The binder in this run, a nanobody, covered a patch of primosomal replication protein N from Pseudomonadota made up of one face of a short helix, the loop after it and a nearby strand. All structures and outcomes here were predicted by computation, and none was tested at the bench.

Target: MNCITLSGKLVERKALRYTPAGVAVSEGWLQHSSSQIESGVERLVEVEIAVVALGENARWLQAAPLGGAVKLTGFLAAKSRNSKAPVLHVNTLEFLEGNENGSILQEEG

Starting nanobody: DVQLVESGGGLVQPGGSLRLSCAASESIIRKYPMAWYRQGPGEQRELVAVINLDGFTAYADSVKGRFTISRDNAKNMVYLLMSNLRPEDTAVYYCNRVGRGPWGQGTQVTVSS

Folding the sequences together gives this model.
């Protein structure tokens, strides 16, 4: 199973591009922060990850405001065959209501 | 106080057209990307169309080519022009700023064959 759910702020986005087959591609960076329990210890976690979306999701990602909070689901893949850098390939994208840090702990209503 | 009022829904035959309207405050329309969502019976609310501040528009694949979102900042209005309507477009349609509650009452669109 390779199923990732991650929320954060969309801090960077490249211009929309198209494959030779005409499929829209949008690439960006998601900045995540949260508080996690690890071995009984609460830790602040911060991470930035490359994201890529195709088709409909590429257009949603392109429409998203920079600095805006989103919730993504998808799968991890390597950036290239010779890289260990992961990229999150988007299956679903949800725009989140206006929390300041992309944290879901502050969302009410 | 968020002031979002959806209107323009109704009963229409397949292949017909409707224009939905959303009256919103100037402080919302000029500051946020605006979106139309819809929710069919027993379904989750889904994103249909978005228009961002610089005029970029995006659509769900199910409505692309048939629906057009637009914005009139002078009138503080957001529109959804729906054409070639199908029974599966039957839903309550909601206007809102992207990712932001609260939700209005919505406007019912029923496409009946």

Numbering is sequential along each chain rather than by an antibody scheme. At the start, the binder's L47, V50, A58 and A60 surrounded target W60, and its F56 lay on target Q62 and A63. Binder P33 rested on target P65, while L47 and V98 met target F95. Each variant was built on the template, the best design up to that point.

## Variant 1: V50I, N52Q, F56I

Together, V50I, N52Q and F56I lowered predicted affinity sharply. In this part of CDR2, V50 had packed against target W60 and A63, while N52 grazed Q62 and A63 beside F56. The variant could not be placed reliably, and no single mutation can be blamed.

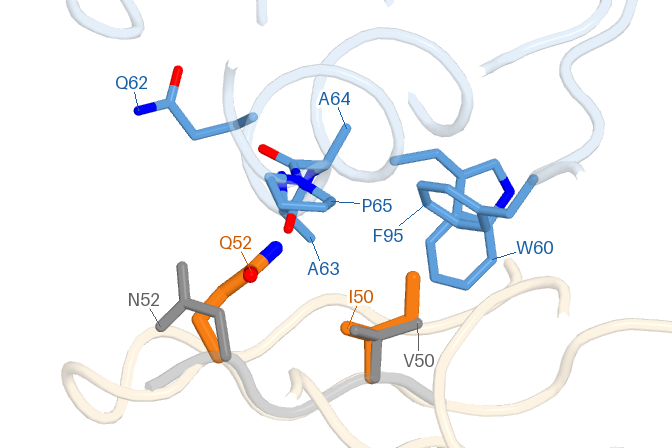
V50I and N52Q overlaid on the template's pose near target W60, Q62 and A63, with old side chains gray, new ones orange and target residues blue. Here and below, any dashes link polar atoms that lie close in one sampled model; some don't hold up in repeat predictions, and the text doesn't count them.

## Variant 2: F56H

F56H alone ranked far lower. Histidine keeps a flat ring but is smaller and more polar, so it probably covered target Q62 and A63 less well. No dependable pose emerged.

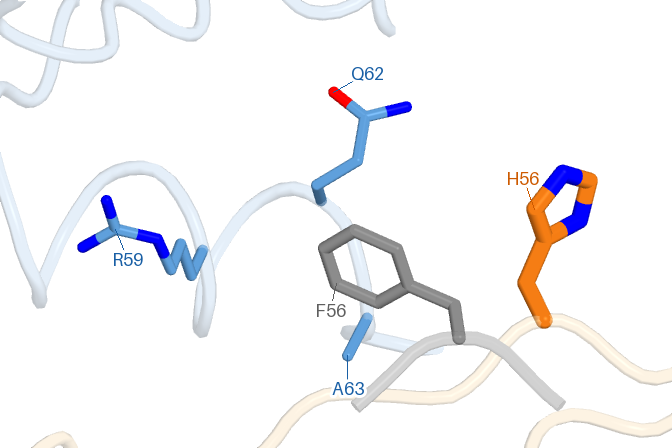
F56H beside target R59, Q62 and A63.

## Variant 3: F56R, G99D, R100L

Computed binding fell steeply with F56R, G99D and R100L. The mutations put a positive charge near target R59 and a negative one in CDR3, which had brushed target E97. Either might be repelled, but the pose was too uncertain to tell.

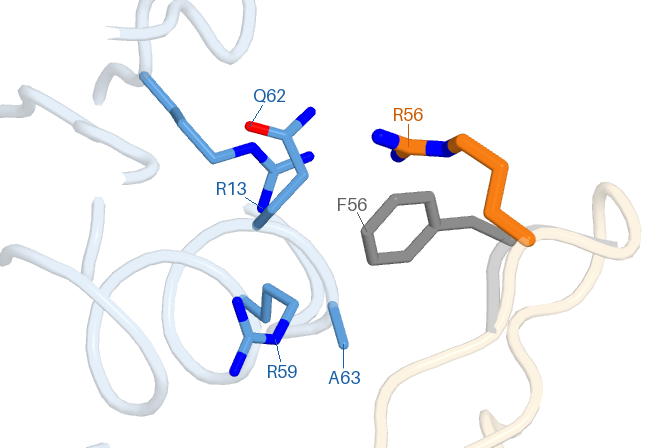
F56R overlaid on the template's pose, with target R13, R59, Q62 and A63.

## Variant 4: F56R, G99N, R100H

F56R with G99N and R100H was also expected to reduce affinity greatly, and gave no settled pose. The shared loss of the phenyl ring against target Q62 and A63 is a plausible cause, though the CDR3 mutations were not separated from it.

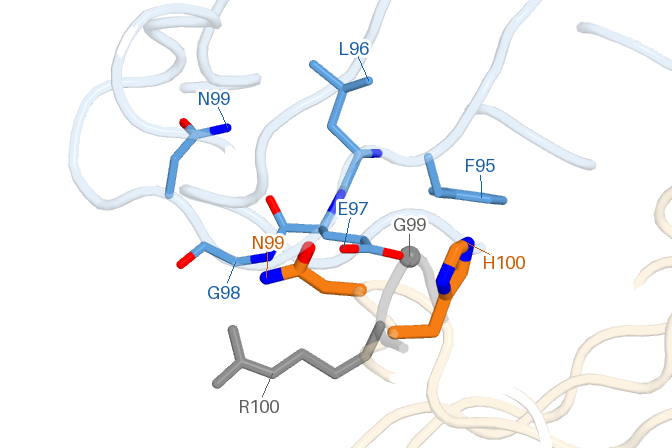
G99N and R100H overlaid on the template's pose, along target F95 to N99.

## Variant 5: P33F

With P33F, predicted affinity was much lower. The compact CDR1 proline had sat directly on target P65, and a phenyl ring may simply not fit there. The model found no convincing arrangement.

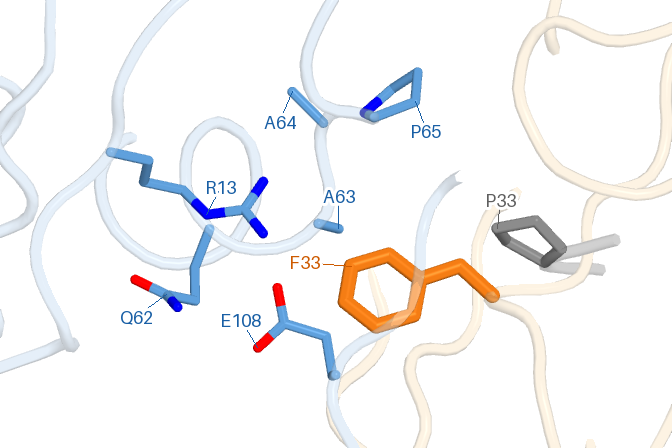
P33F near target A63, A64 and P65.

## Variant 6: F56G

F56G ranked far below the template. Glycine leaves no side chain to cover target Q62 and A63, and the binder lost its defined position, suggesting that this packing helped anchor CDR2.

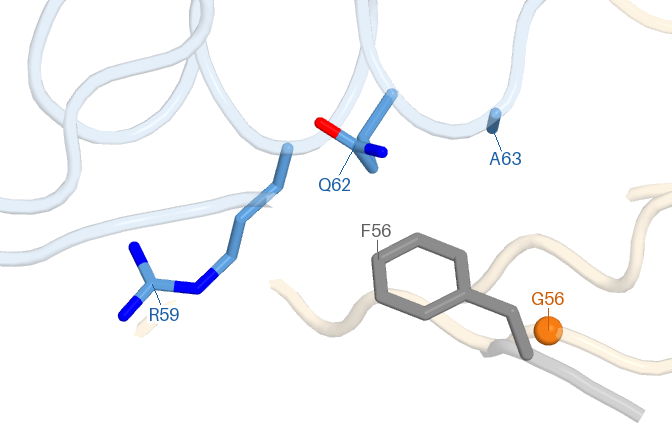
F56G opposite target R59, Q62 and A63.

## Variant 7: N52T, G99A, G101I

Computed binding went down with N52T, G99A and G101I. All three original residues had only skimmed the target, N52 at the helix and the glycines around target E97. Losing glycines could restrict CDR3, but with the docking uncertain the cause stayed open.

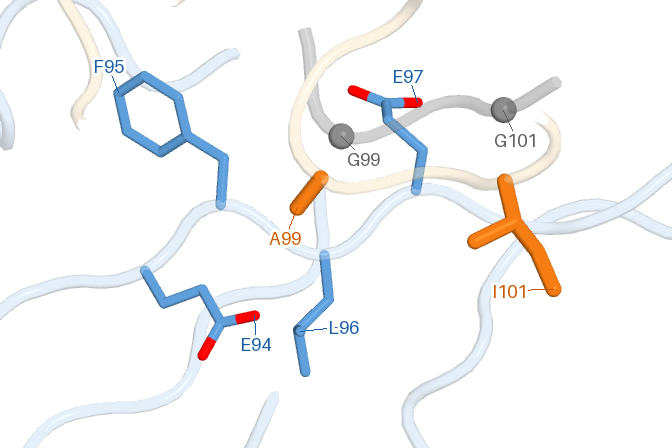
G99A and G101I alongside target E94 to E97.

## Variant 8: I29V, R30S, F56I

I29V, R30S and F56I left predicted affinity about unchanged, so the template stayed. The two CDR1 positions made no lasting target contact before or after. The pose shifted, and I56 packed against target L16 and Q62 instead of Q62 and A63.

Binder N52 and T57 gained hydrogen bonds to target Q62 and R59, and K64 formed a salt bridge with target E56. Meanwhile binder A60 left target W60, and D61 lost both its backbone hydrogen bond and its like-charge approach to E56. These changes apparently balanced out.

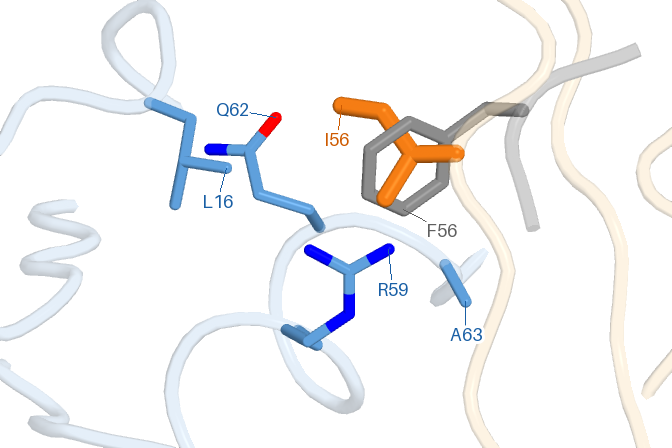
F56I with target L16, R59, Q62 and A63.

## Variant 9: F56L

F56L ranked lower, though the drop was milder than with histidine or glycine. Its pose was unreliable. Hydrophobic bulk seems to substitute partly for the ring over target Q62 and A63, while isoleucine's better showing may reflect its shape or its accompanying mutations.

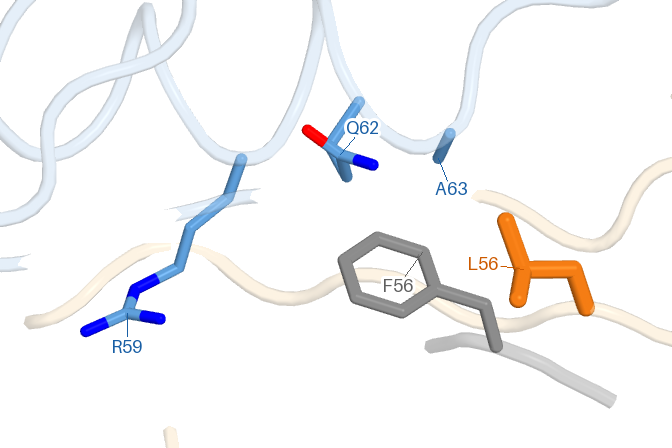
F56L next to target R59, Q62 and A63.

## Variant 10: I29V, R30S, L53T

Computed binding hardly moved with I29V, R30S and L53T, and they were not kept. None of these positions held a steady contact with the target in either form, which probably explains the indifference.

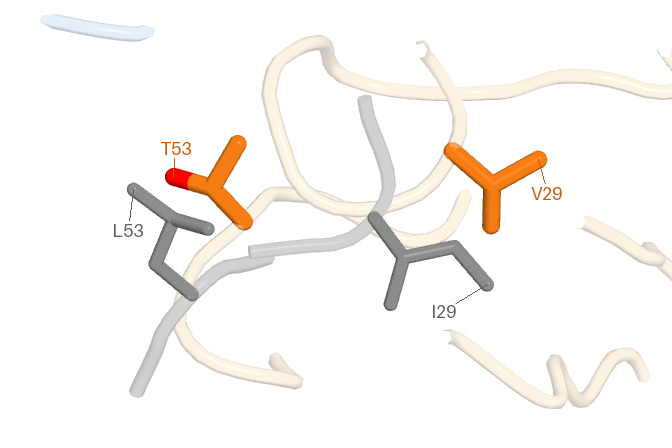
L53T and I29V, with no target residue near enough to draw.

## Variant 11: N52Y

N52Y was expected to reduce affinity severely. The asparagine had just reached target Q62 and A63, and a tyrosine may have crowded the helix. There was no trustworthy pose to confirm this.

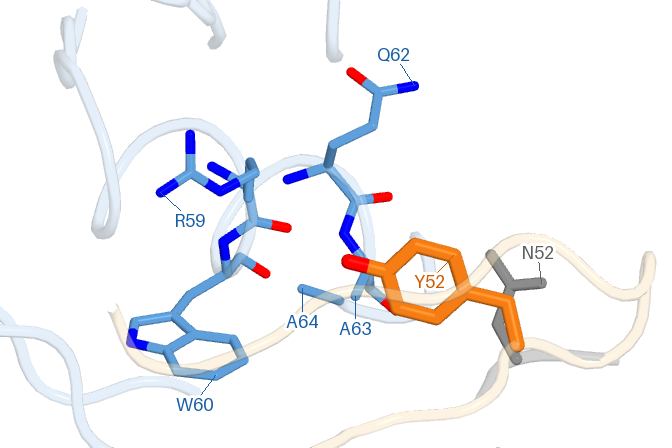
N52Y overlaid on the template's pose, near target Q62, A63 and A64.

## Variant 12: V50R, G99N, R100N

The combination of V50R, G99N and R100N ranked much lower and did not dock consistently. A long, charged arginine seems ill suited to valine's nonpolar place against target W60 and A63, but the CDR3 mutations may have contributed.

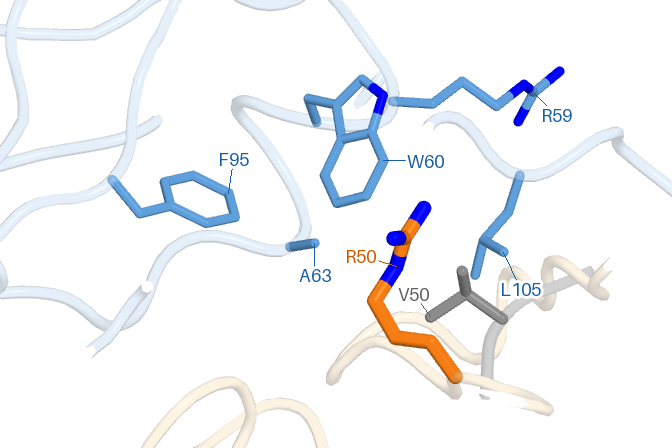
V50R among target R59, W60, A63 and F95.

## Variant 13: P33T

P33T raised predicted affinity greatly and became the template. Threonine only brushed target A63 and P65, where proline had pressed on P65, but binder V98 now packed on P65 too. A small residue with a freer backbone may have let CDR3 settle closer, although these contacts hardly explain so large a gain.

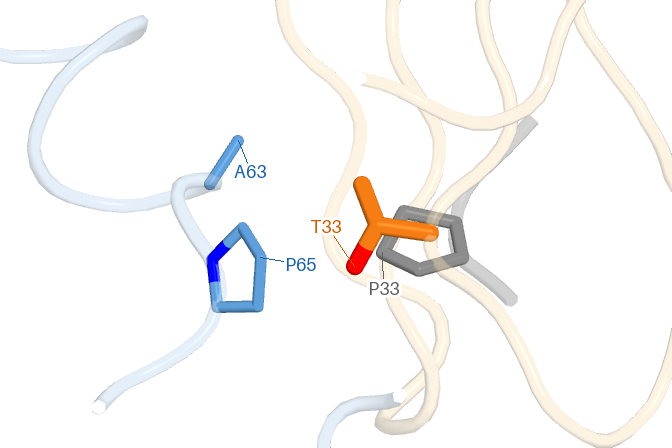
P33T with target A63 and P65.

## Variant 14: V50T

Computed binding went down with V50T. Threonine kept the contact with target W60 but lost A63, and new contacts from binder K64 to target R59 and from binder G101 to target E97 did not make up for it. Since the mutation essentially swaps a methyl for a hydroxyl, this site appears to prefer a nonpolar group.

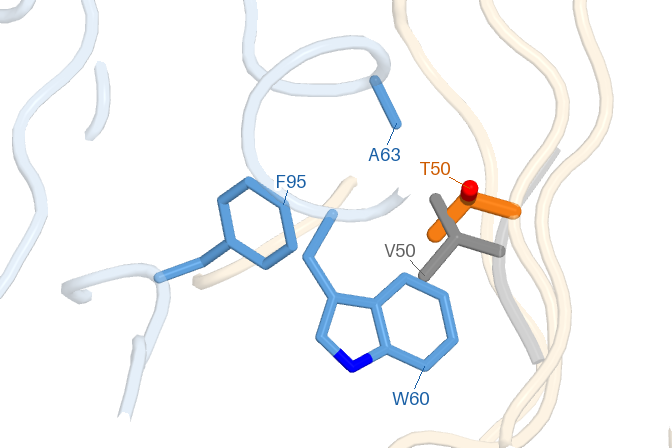
V50T facing target W60, A63 and F95.

## Variant 15: Y32D, F56P, G99I

Y32D, F56P and G99I ranked far lower, with no clear binding mode. In the template, binder Y32 lay against target N101, F56 spanned target L16, R59, Q62 and A63, and G99 made a backbone hydrogen bond with target E97. Disturbing any of these could have been costly.

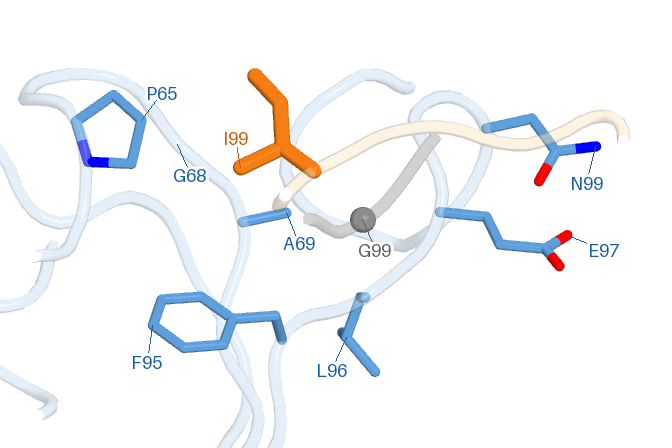
G99I near target P65, G68, A69 and F95 to E97.

## Variant 16: K31N, T33I, V50Y

Predicted affinity dropped heavily with K31N, T33I and V50Y. Binder K31 had only grazed target N101 and G102. The other two mutations added bulk facing target P65 and W60, so crowding is plausible, but the pose was undetermined.

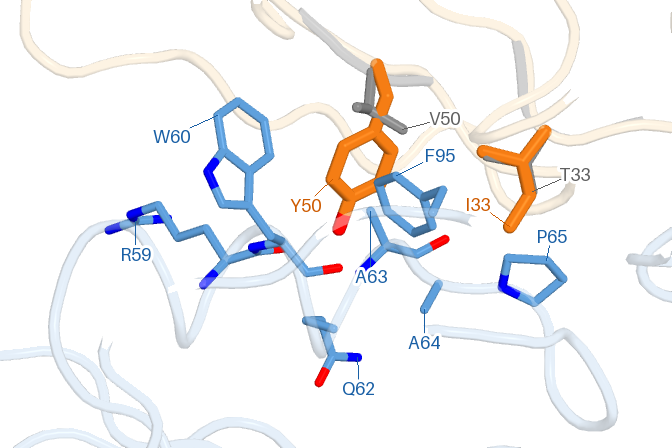
T33I and V50Y overlaid on the template's pose, with target W60, A63, P65 and F95.

## Variant 17: G99N, R100K, P102S

G99N, R100K and P102S were expected to enhance affinity greatly, and all three entered the template. Replacing glycine's backbone bond to target E97, binder N99 packed on target G68 and hydrogen-bonded to the backbone of A69 and L96. K100 gave up arginine's salt bridge with target E100, and binder position 102 stayed out of contact.

An amide suits exposed backbone, but the three mutations were not tested separately. G99N had also appeared in variants 4 and 12, on the earlier template and with different partners, so it was no guarantee by itself.

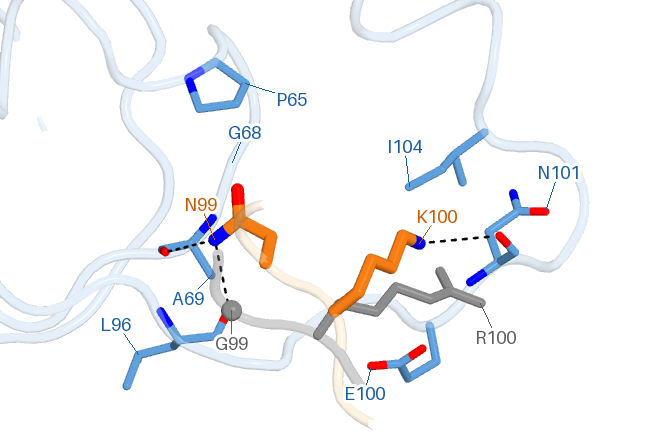
G99N and R100K near target G68, A69, L96 and E100.

## Variant 18: I29V, R30S, G101F

Computed binding went up again with I29V, R30S and G101F, giving a new template. Where glycine had scarcely reached target E97, F101 packed along F95, L96 and E97 and made a backbone hydrogen bond to E97. Binder D61 lost its salt bridge to target R59, and W103 its hydrogen bond to target E97.

The CDR1 pair again stayed clear of the target. The ring's added packing is a reasonable explanation, though G101F was never tried alone.

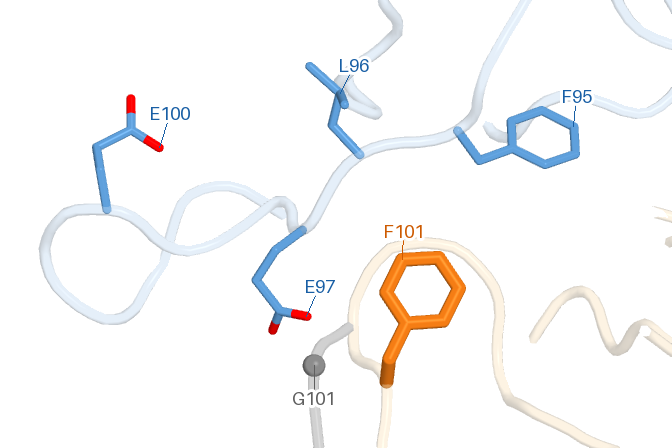
G101F against target F95, L96 and E97.

## Variant 19: N99Y

N99Y ranked far lower. Tyrosine packed on target P65, G68 and F95, hydrogen-bonded to the P65 backbone and kept the main-chain bond to target G98. However, it lost asparagine's bonds to the backbone of target A69 and L96, which seem to have mattered more than extra packing.

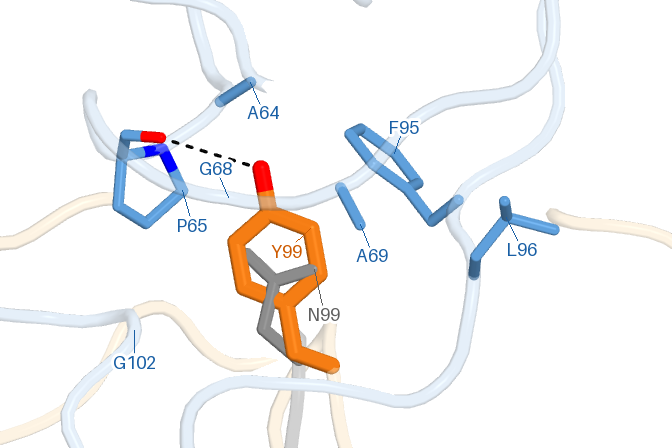
N99Y among target P65, G68, A69, F95 and L96.

## What the target wants

The best design was variant 18, which carried I29V, R30S, P33T, G99N, R100K, G101F and P102S. It ranked far above the start, and its interface was predicted with confidence.

Final nanobody: DVQLVESGGGLVQPGGSLRLSCAASESIVSKYTMAWYRQGPGEQRELVAVINLDGFTAYADSVKGRFTISRDNAKNMVYLLMSNLRPEDTAVYYCNRVNKFSWGQGTQVTVSS

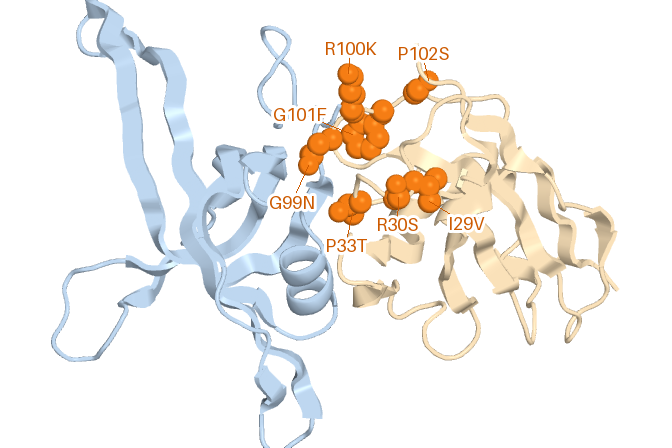
The final complex, with the target pale blue, the binder pale orange and side chains that differ from the start as orange spheres.

The predictions favor a nonpolar core around target W60 and A63, built from binder L47, V50, A58 and A60, with a large hydrophobic residue at 56 covering the helix. Phenylalanine served there, and isoleucine matched it only in a variant with a shifted pose. Near target P65, they favor a small threonine at binder position 33, with V98 packing on both P65 and F95.

In CDR3, the favored design had asparagine at 99 bonding to the backbone of target A69 and L96, and phenylalanine at 101 lying along target F95 to E97, though both arrived with other mutations. The predictions argue against aromatic bulk at binder positions 33, 52 and 99, a polar group at 50, and a small or polar residue at 56.